The target is the bacterial cytochrome bc1 complex Rieske iron-sulfur subunit.

Target sequence: MDTFLDEIRVFIQRKGNGYRAMSAVCTHLGCTVNPDEKAGEGFRCPCHGSVFDEDGRVLEGPAPAPLPCYAVSLARDGRLVVDRDRTVTADRYLMLDTASTDAEGEPA

Starting minibinder sequence: NEFRFHGKRFYFTKFEIKILKKMFDTFPVGSSIIIGYKDNHLNFELETKKGKIITLSAYGKSEKEALKEIERLKKEVQ

Here is the predicted structure of the unmutated complex.
């Protein structure tokens, strides 16, 4: 347990012009999951073999719950903000290439 | 002197947003970038499905240097 090496442990994913932040922390016992060829575009936990799809849904246990997604917003100074205290559904993306309503995680 | 973290929030600078966009534009659709923290700076780590890890740090690089490095890394992967 190395708290200074405890990374942010967040995947950034892009779909079209939208960006999503997803926890890389397995919901079983907290190991870091990794992209894996057998999981398609999803993830595999190396500790006990849980498999998640690209949206964080559990495909194969023992993980009991999906990987959570975090709110992503564009700050007024132009920086991108990931808020790990605010979970959102996996279909929530921040759109960066259009000034549009697609920044749905963004009431300040 | 921009702060990077505030509690459970973390921030990408405008420069780092450009890096993110370029990496996603350069590497295959469906790639995921895990954000690493090493040696007091953020690293952008892309892992291919075959397990090859591509790491890019923005620390100490101009925008042109970072973007050129992404193109170099593309050639090393394919």

All structures and outcomes described here come from computation, and none has been measured in an experiment.

The first step, G36I in the binder's second strand, is predicted to strengthen binding. Glycine made no lasting contact, whereas isoleucine rests against the target's R9. Nearby, the binder's S32 gains a hydrogen bond to target Q13 and its I35 reaches target V10, although binder F5 and F10 lose some packing. Isoleucine suits a strand and can cover the hydrocarbon part of an arginine, and either property may help. This design becomes the current lead.

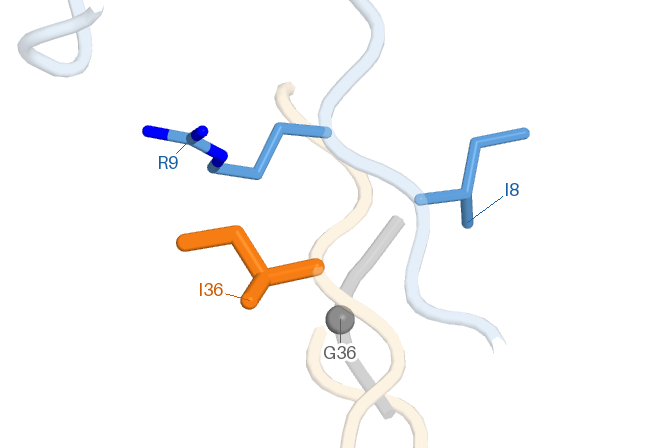
G36I beside target I8 and R9, with the old side chain in gray, the new one in orange and target residues in blue. The close-ups each come from a single predicted structure, whose polar contacts are dashed; the discussion ignores those that don't recur across predictions.

K8Q, in a binder loop, leaves predicted binding about the same. Both residues lie against the target's R84 and D85 and form a backbone-to-backbone hydrogen bond with R84. The lysine's charge therefore seems dispensable, and the current lead stands.

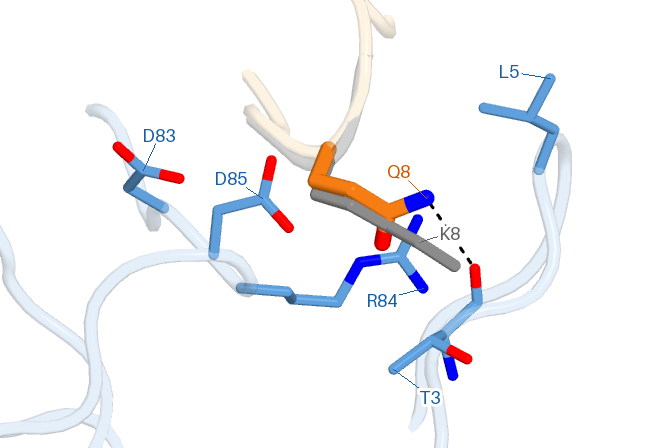
K8Q with target D83, R84 and D85.

Y37E is predicted to weaken binding and is dropped. The tyrosine, in the binder's second strand, shared a backbone hydrogen bond with target I8. Glutamate touches I8 without that bond, and the binder's I35 loses contact with target V10. A negative charge may be unwelcome so close to the target's acidic D6 and E7.

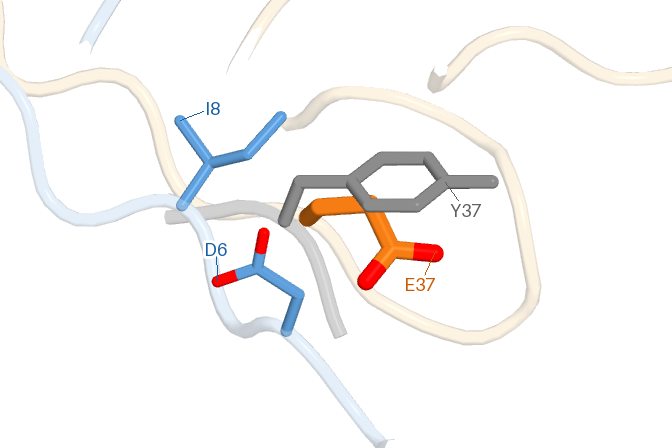
Y37E with target D6 and I8.

With I33Y, the model predicts much weaker binding, so isoleucine stays. Either residue makes the same backbone hydrogen bond with target I12. The losses lie elsewhere, including the hydrogen bond from binder F3 to target R79 and the contact of binder F12 with target V82. The bulky ring may disturb the binder's own packing, but the contacts do not explain so large an effect.

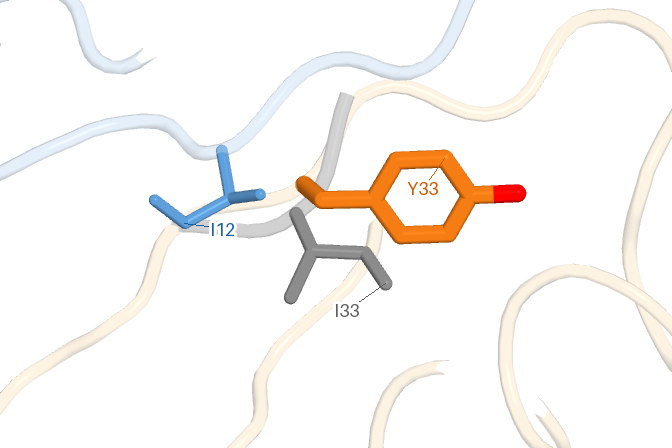
I33Y next to target I12.

The next step combines F3A, R9Y and K49M, which together are predicted to weaken binding. In the binder's first strand, R9 formed a salt bridge with target D83. Tyrosine still lies against target V81 and D83 but cannot pair charges. Binder A3 keeps the backbone bond to target R79, and M49, like the lysine before it, only grazes target E37. The missing salt bridge is a plausible cause, though it is not tested alone. None of the three is kept.

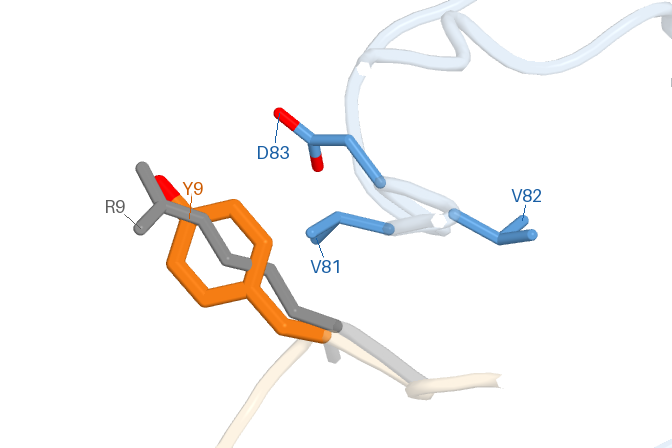
R9Y with target V81, V82 and D83.

Predicted binding is essentially unchanged by K18F. Neither residue at this position in the binder's first helix holds a contact with the target, so the added hydrophobic surface finds no partner there. The current lead is retained.

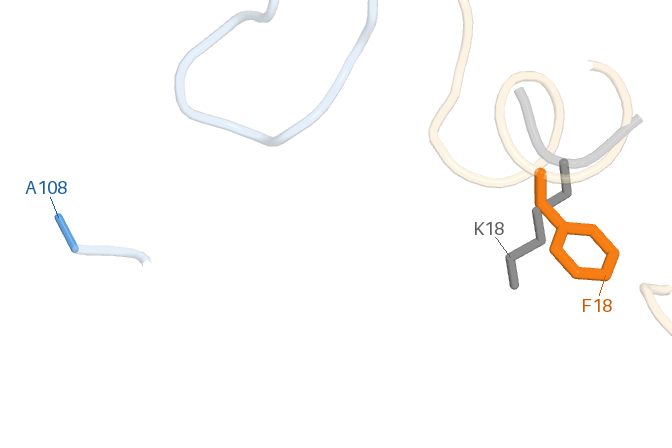
K18F with target A108.

E45F, in the binder's third strand, likewise makes little difference to predicted binding and is set aside. Glutamate and phenylalanine both stay off the interface, and the accompanying loss of contact between binder I35 and target I12 has no evident cost.

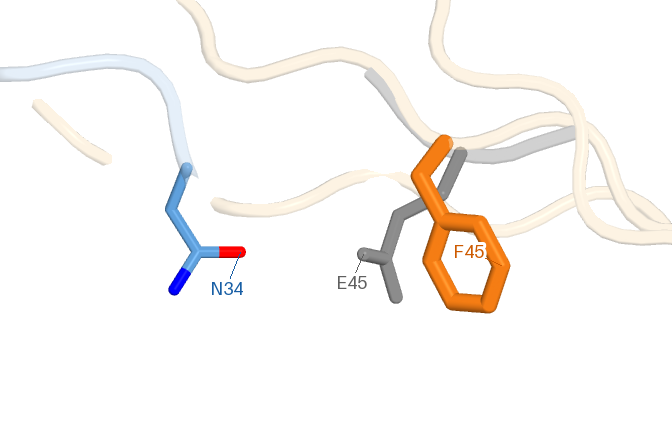
E45F with target N34.

Together, L20E, F24Q and E47Q are predicted to weaken binding sharply and are discarded. The model cannot place this variant reliably, so only the old contacts offer clues. In the binder's first helix, L20 touched target I12, while F24 nestled among target I12, Q13, R14 and Y19. Binder E47 merely brushed target P35 and E37. Making the two helix residues polar probably spoils a hydrophobic patch, although this step cannot apportion the loss.

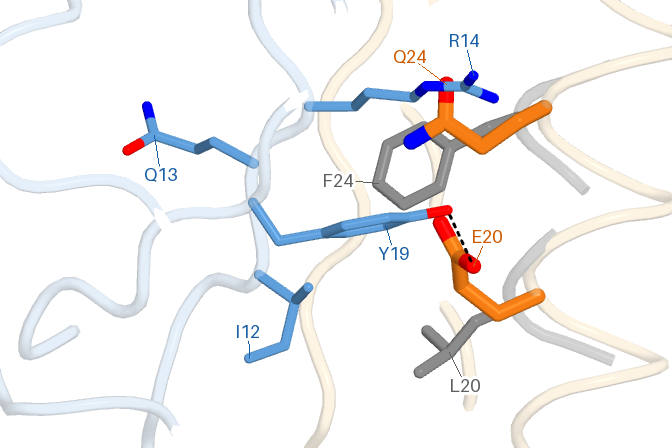
F24Q and L20E with target I12, Q13, R14 and Y19.

The combination of F3N, K8N and F12P is predicted to weaken binding, leaving the current lead in place. Binder F12 touched target I12, L80 and V82 and made a backbone hydrogen bond with L80. Proline, which has no backbone NH to donate, loses that bond and makes only glancing contact with target R79 and L80. Binder N3 also lets go of R79, whereas N8 keeps the backbone link to target R84. Broken strand pairing is a likely contributor, but the substitutions are not separated.

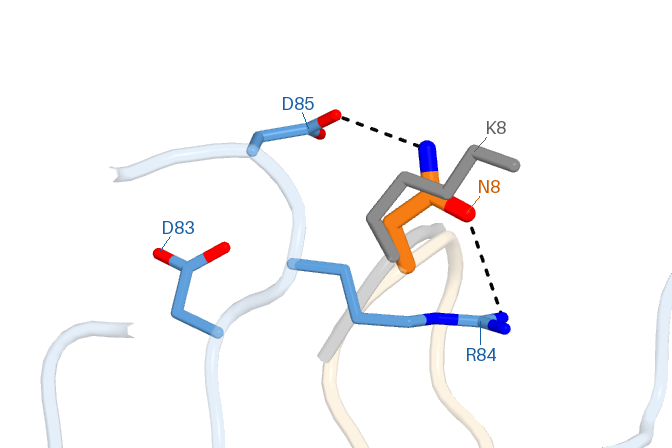
K8N with target D83, R84 and D85.

F24H alone is predicted to weaken binding greatly, and it is not kept. Again no trustworthy bound arrangement emerges. Histidine preserves a flat ring, but one smaller and more polar than the phenylalanine that sat between target I12, Q13, R14 and Y19. Both variants that make position 24 polar fare very poorly, which suggests that this site needs a large hydrophobic group.

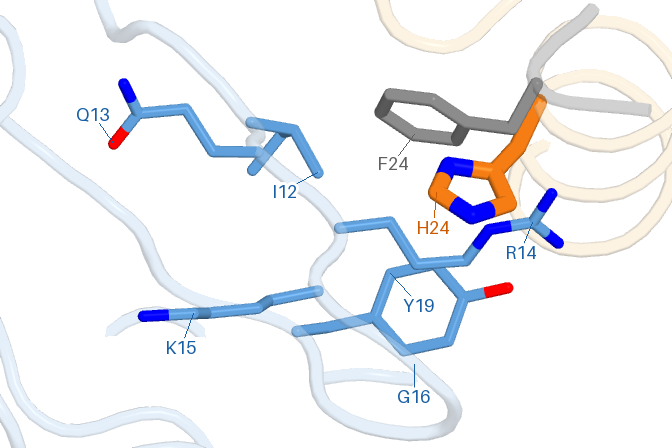
F24H laid onto the earlier design's pose, with target I12, Q13, R14 and Y19.

Weaker binding is predicted for F10I, in the binder's first strand. Isoleucine keeps the contact with target I8 and the backbone bond with target V82, and it even adds packing against target V10 and V82. However, the hydrogen bonds from binder F3 to target R79 and from binder S32 to target Q13 disappear. The branched side chain may shift the fit, so extra local contacts need not mean a better interface. Phenylalanine stays.

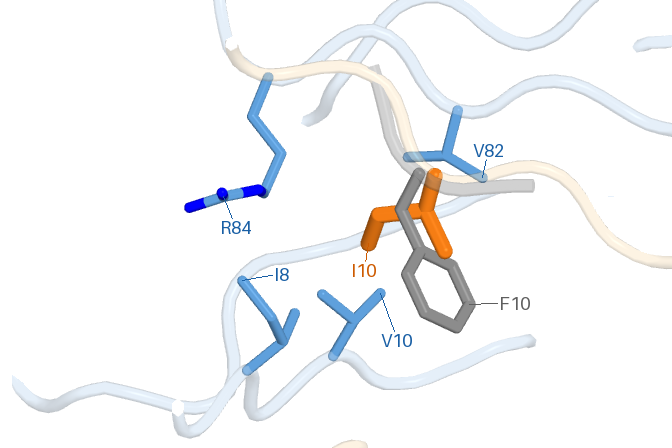
F10I among target I8, V10, V82 and R84.

V29I has no appreciable effect on predicted binding. The valine, in a binder loop, only skimmed target E41, and isoleucine makes no persistent contact at all. The current lead carries on.

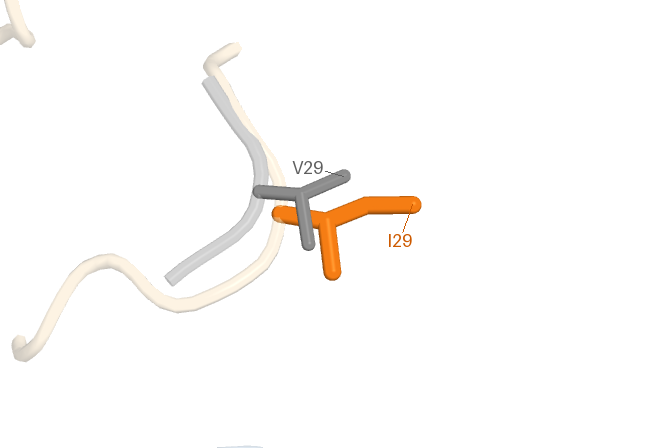
V29I, with no target residue close enough to be drawn.

I34L is predicted to strengthen binding. At this position in the binder's second strand, isoleucine touched target F11 and A24. Leucine keeps F11 and exchanges A24 for target T32, while the binder's S32 also comes against F11. The two side chains are isomers, so the gain probably reflects shape, with leucine's more distant branch point fitting better beside the aromatic ring. The variant takes over as the current lead.

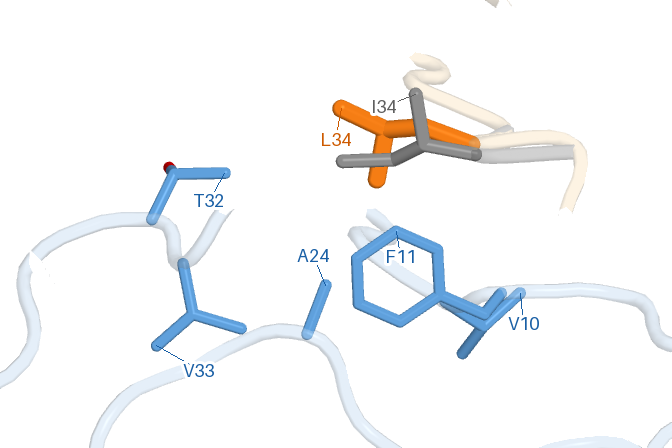
I34L with target F11, A24 and T32.

Made together, K8G, F12M and P28D are predicted to strengthen binding, and all three enter the current lead. Binder G8 gives up the lysine's packing but keeps the backbone bonds to target R84 and adds one to D85, perhaps because glycine lets the loop bend more freely. Binder M12 no longer reaches target I12 or V82, yet unlike proline it retains both packing and backbone pairing with L80. Position 28 is off the interface before and after. Elsewhere, binder F5 gains target E7 and R84, binder K21 meets target L96, and binder L34 leaves target T32. No single substitution can be credited.

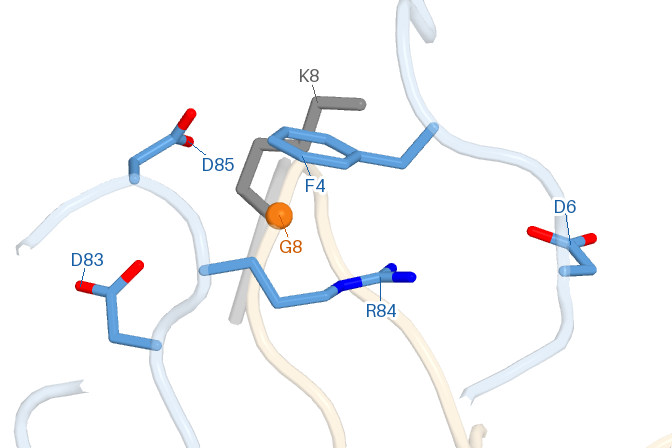
K8G with target D83, R84 and D85.

The model predicts that E2H, F5I and Y37D jointly weaken binding, so they are left behind. In the binder's opening loop, F5 spanned target D6, E7 and R84, whereas isoleucine touches D6 and I8. Binder H2 loses the glutamate's faint contact with target R79, and F3 loses its hydrogen bond there. Binder D37 keeps the backbone bond with target I8, but like the earlier glutamate it brings negative charge toward an acidic stretch. Either the lost ring at position 5 or that charge could contribute.

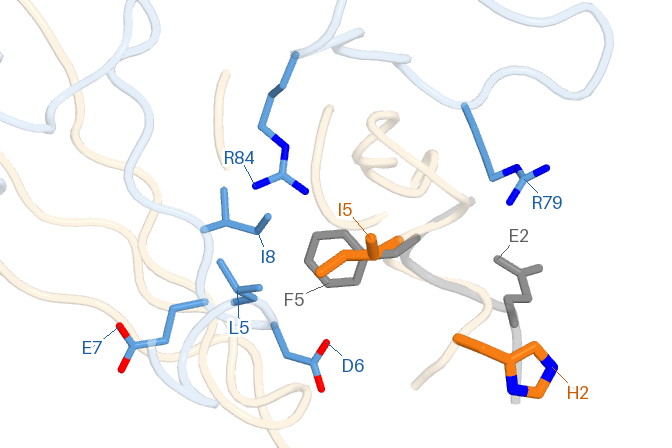
F5I and E2H with target D6, E7, I8, R79 and R84.

I35V leaves predicted binding roughly level and is not adopted. The shorter side chain stops touching target V10 and I12, but the backbone hydrogen bond with V10 survives. Strand pairing seems to matter more here than the extra carbon.

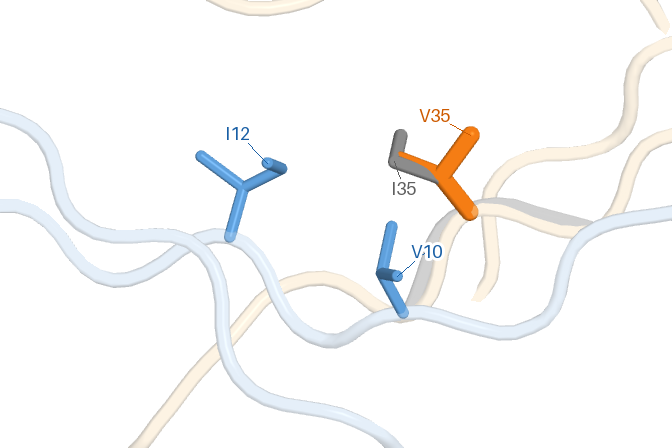
I35V with target V10 and I12.

On its own, E2H neither strengthens nor weakens predicted binding noticeably, and the current lead stays. Only the marginal contact with target R79 goes. This suggests that the earlier three-way loss arose mainly from F5I, Y37D or both.

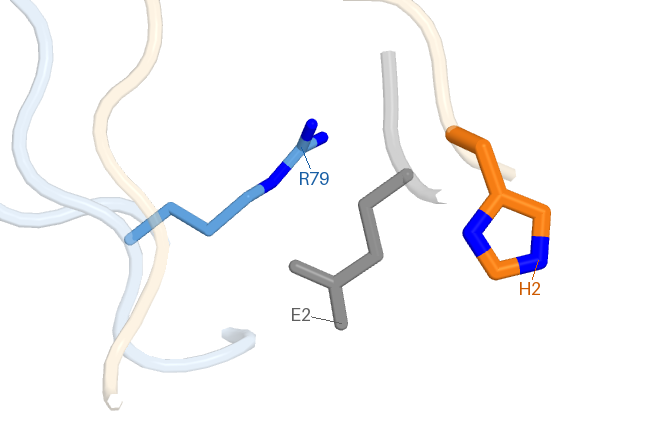
E2H with target R79.

The best design overall carries K8G, F12M, P28D, I34L and G36I. It is predicted to bind far more strongly than the starting design, and its interface is modelled with confidence.

Final sequence: NEFRFHGGRFYMTKFEIKILKKMFDTFDVGSSILIIYKDNHLNFELETKKGKIITLSAYGKSEKEALKEIERLKKEVQ

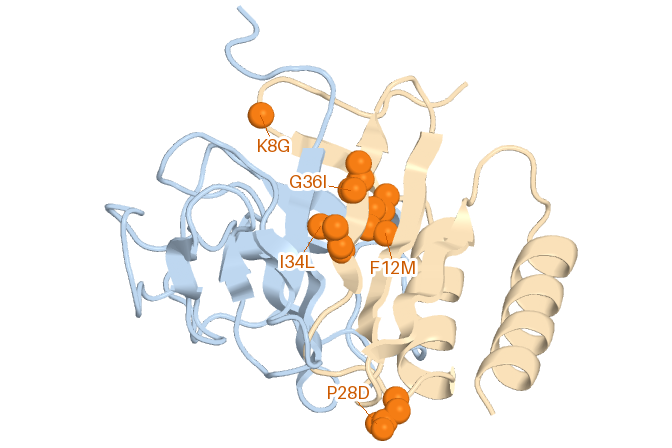
The whole final complex, with the target in pale blue, the binder in pale orange and side chains that differ from the start as orange spheres.

For this target, the predictions favor a binder that pairs its backbone along two stretches. Binder positions 8, 10 and 12 bond to target R84, V82 and L80, while positions 33, 35 and 37 bond to target I12, V10 and I8. On that framework, they favor phenylalanine at 10, isoleucine at 33, leucine at 34 beside target F11, and isoleucine at 36 against target R9. Position 35 accepts isoleucine or valine. Glycine at 8 and methionine at 12 are supported only as part of a group. In the helix, F24 appears essential, with L20 beside it on target I12 and D25 forming a salt bridge with target R14.

The predictions argue against polar residues at 24, tyrosine at 33 and acidic residues at 37. More tentatively, they discourage proline at 12 and the replacement of F5 or R9. The substitutions tried alone at positions 2, 18, 29 and 45, which have little or no contact with the target, offer no predicted gain.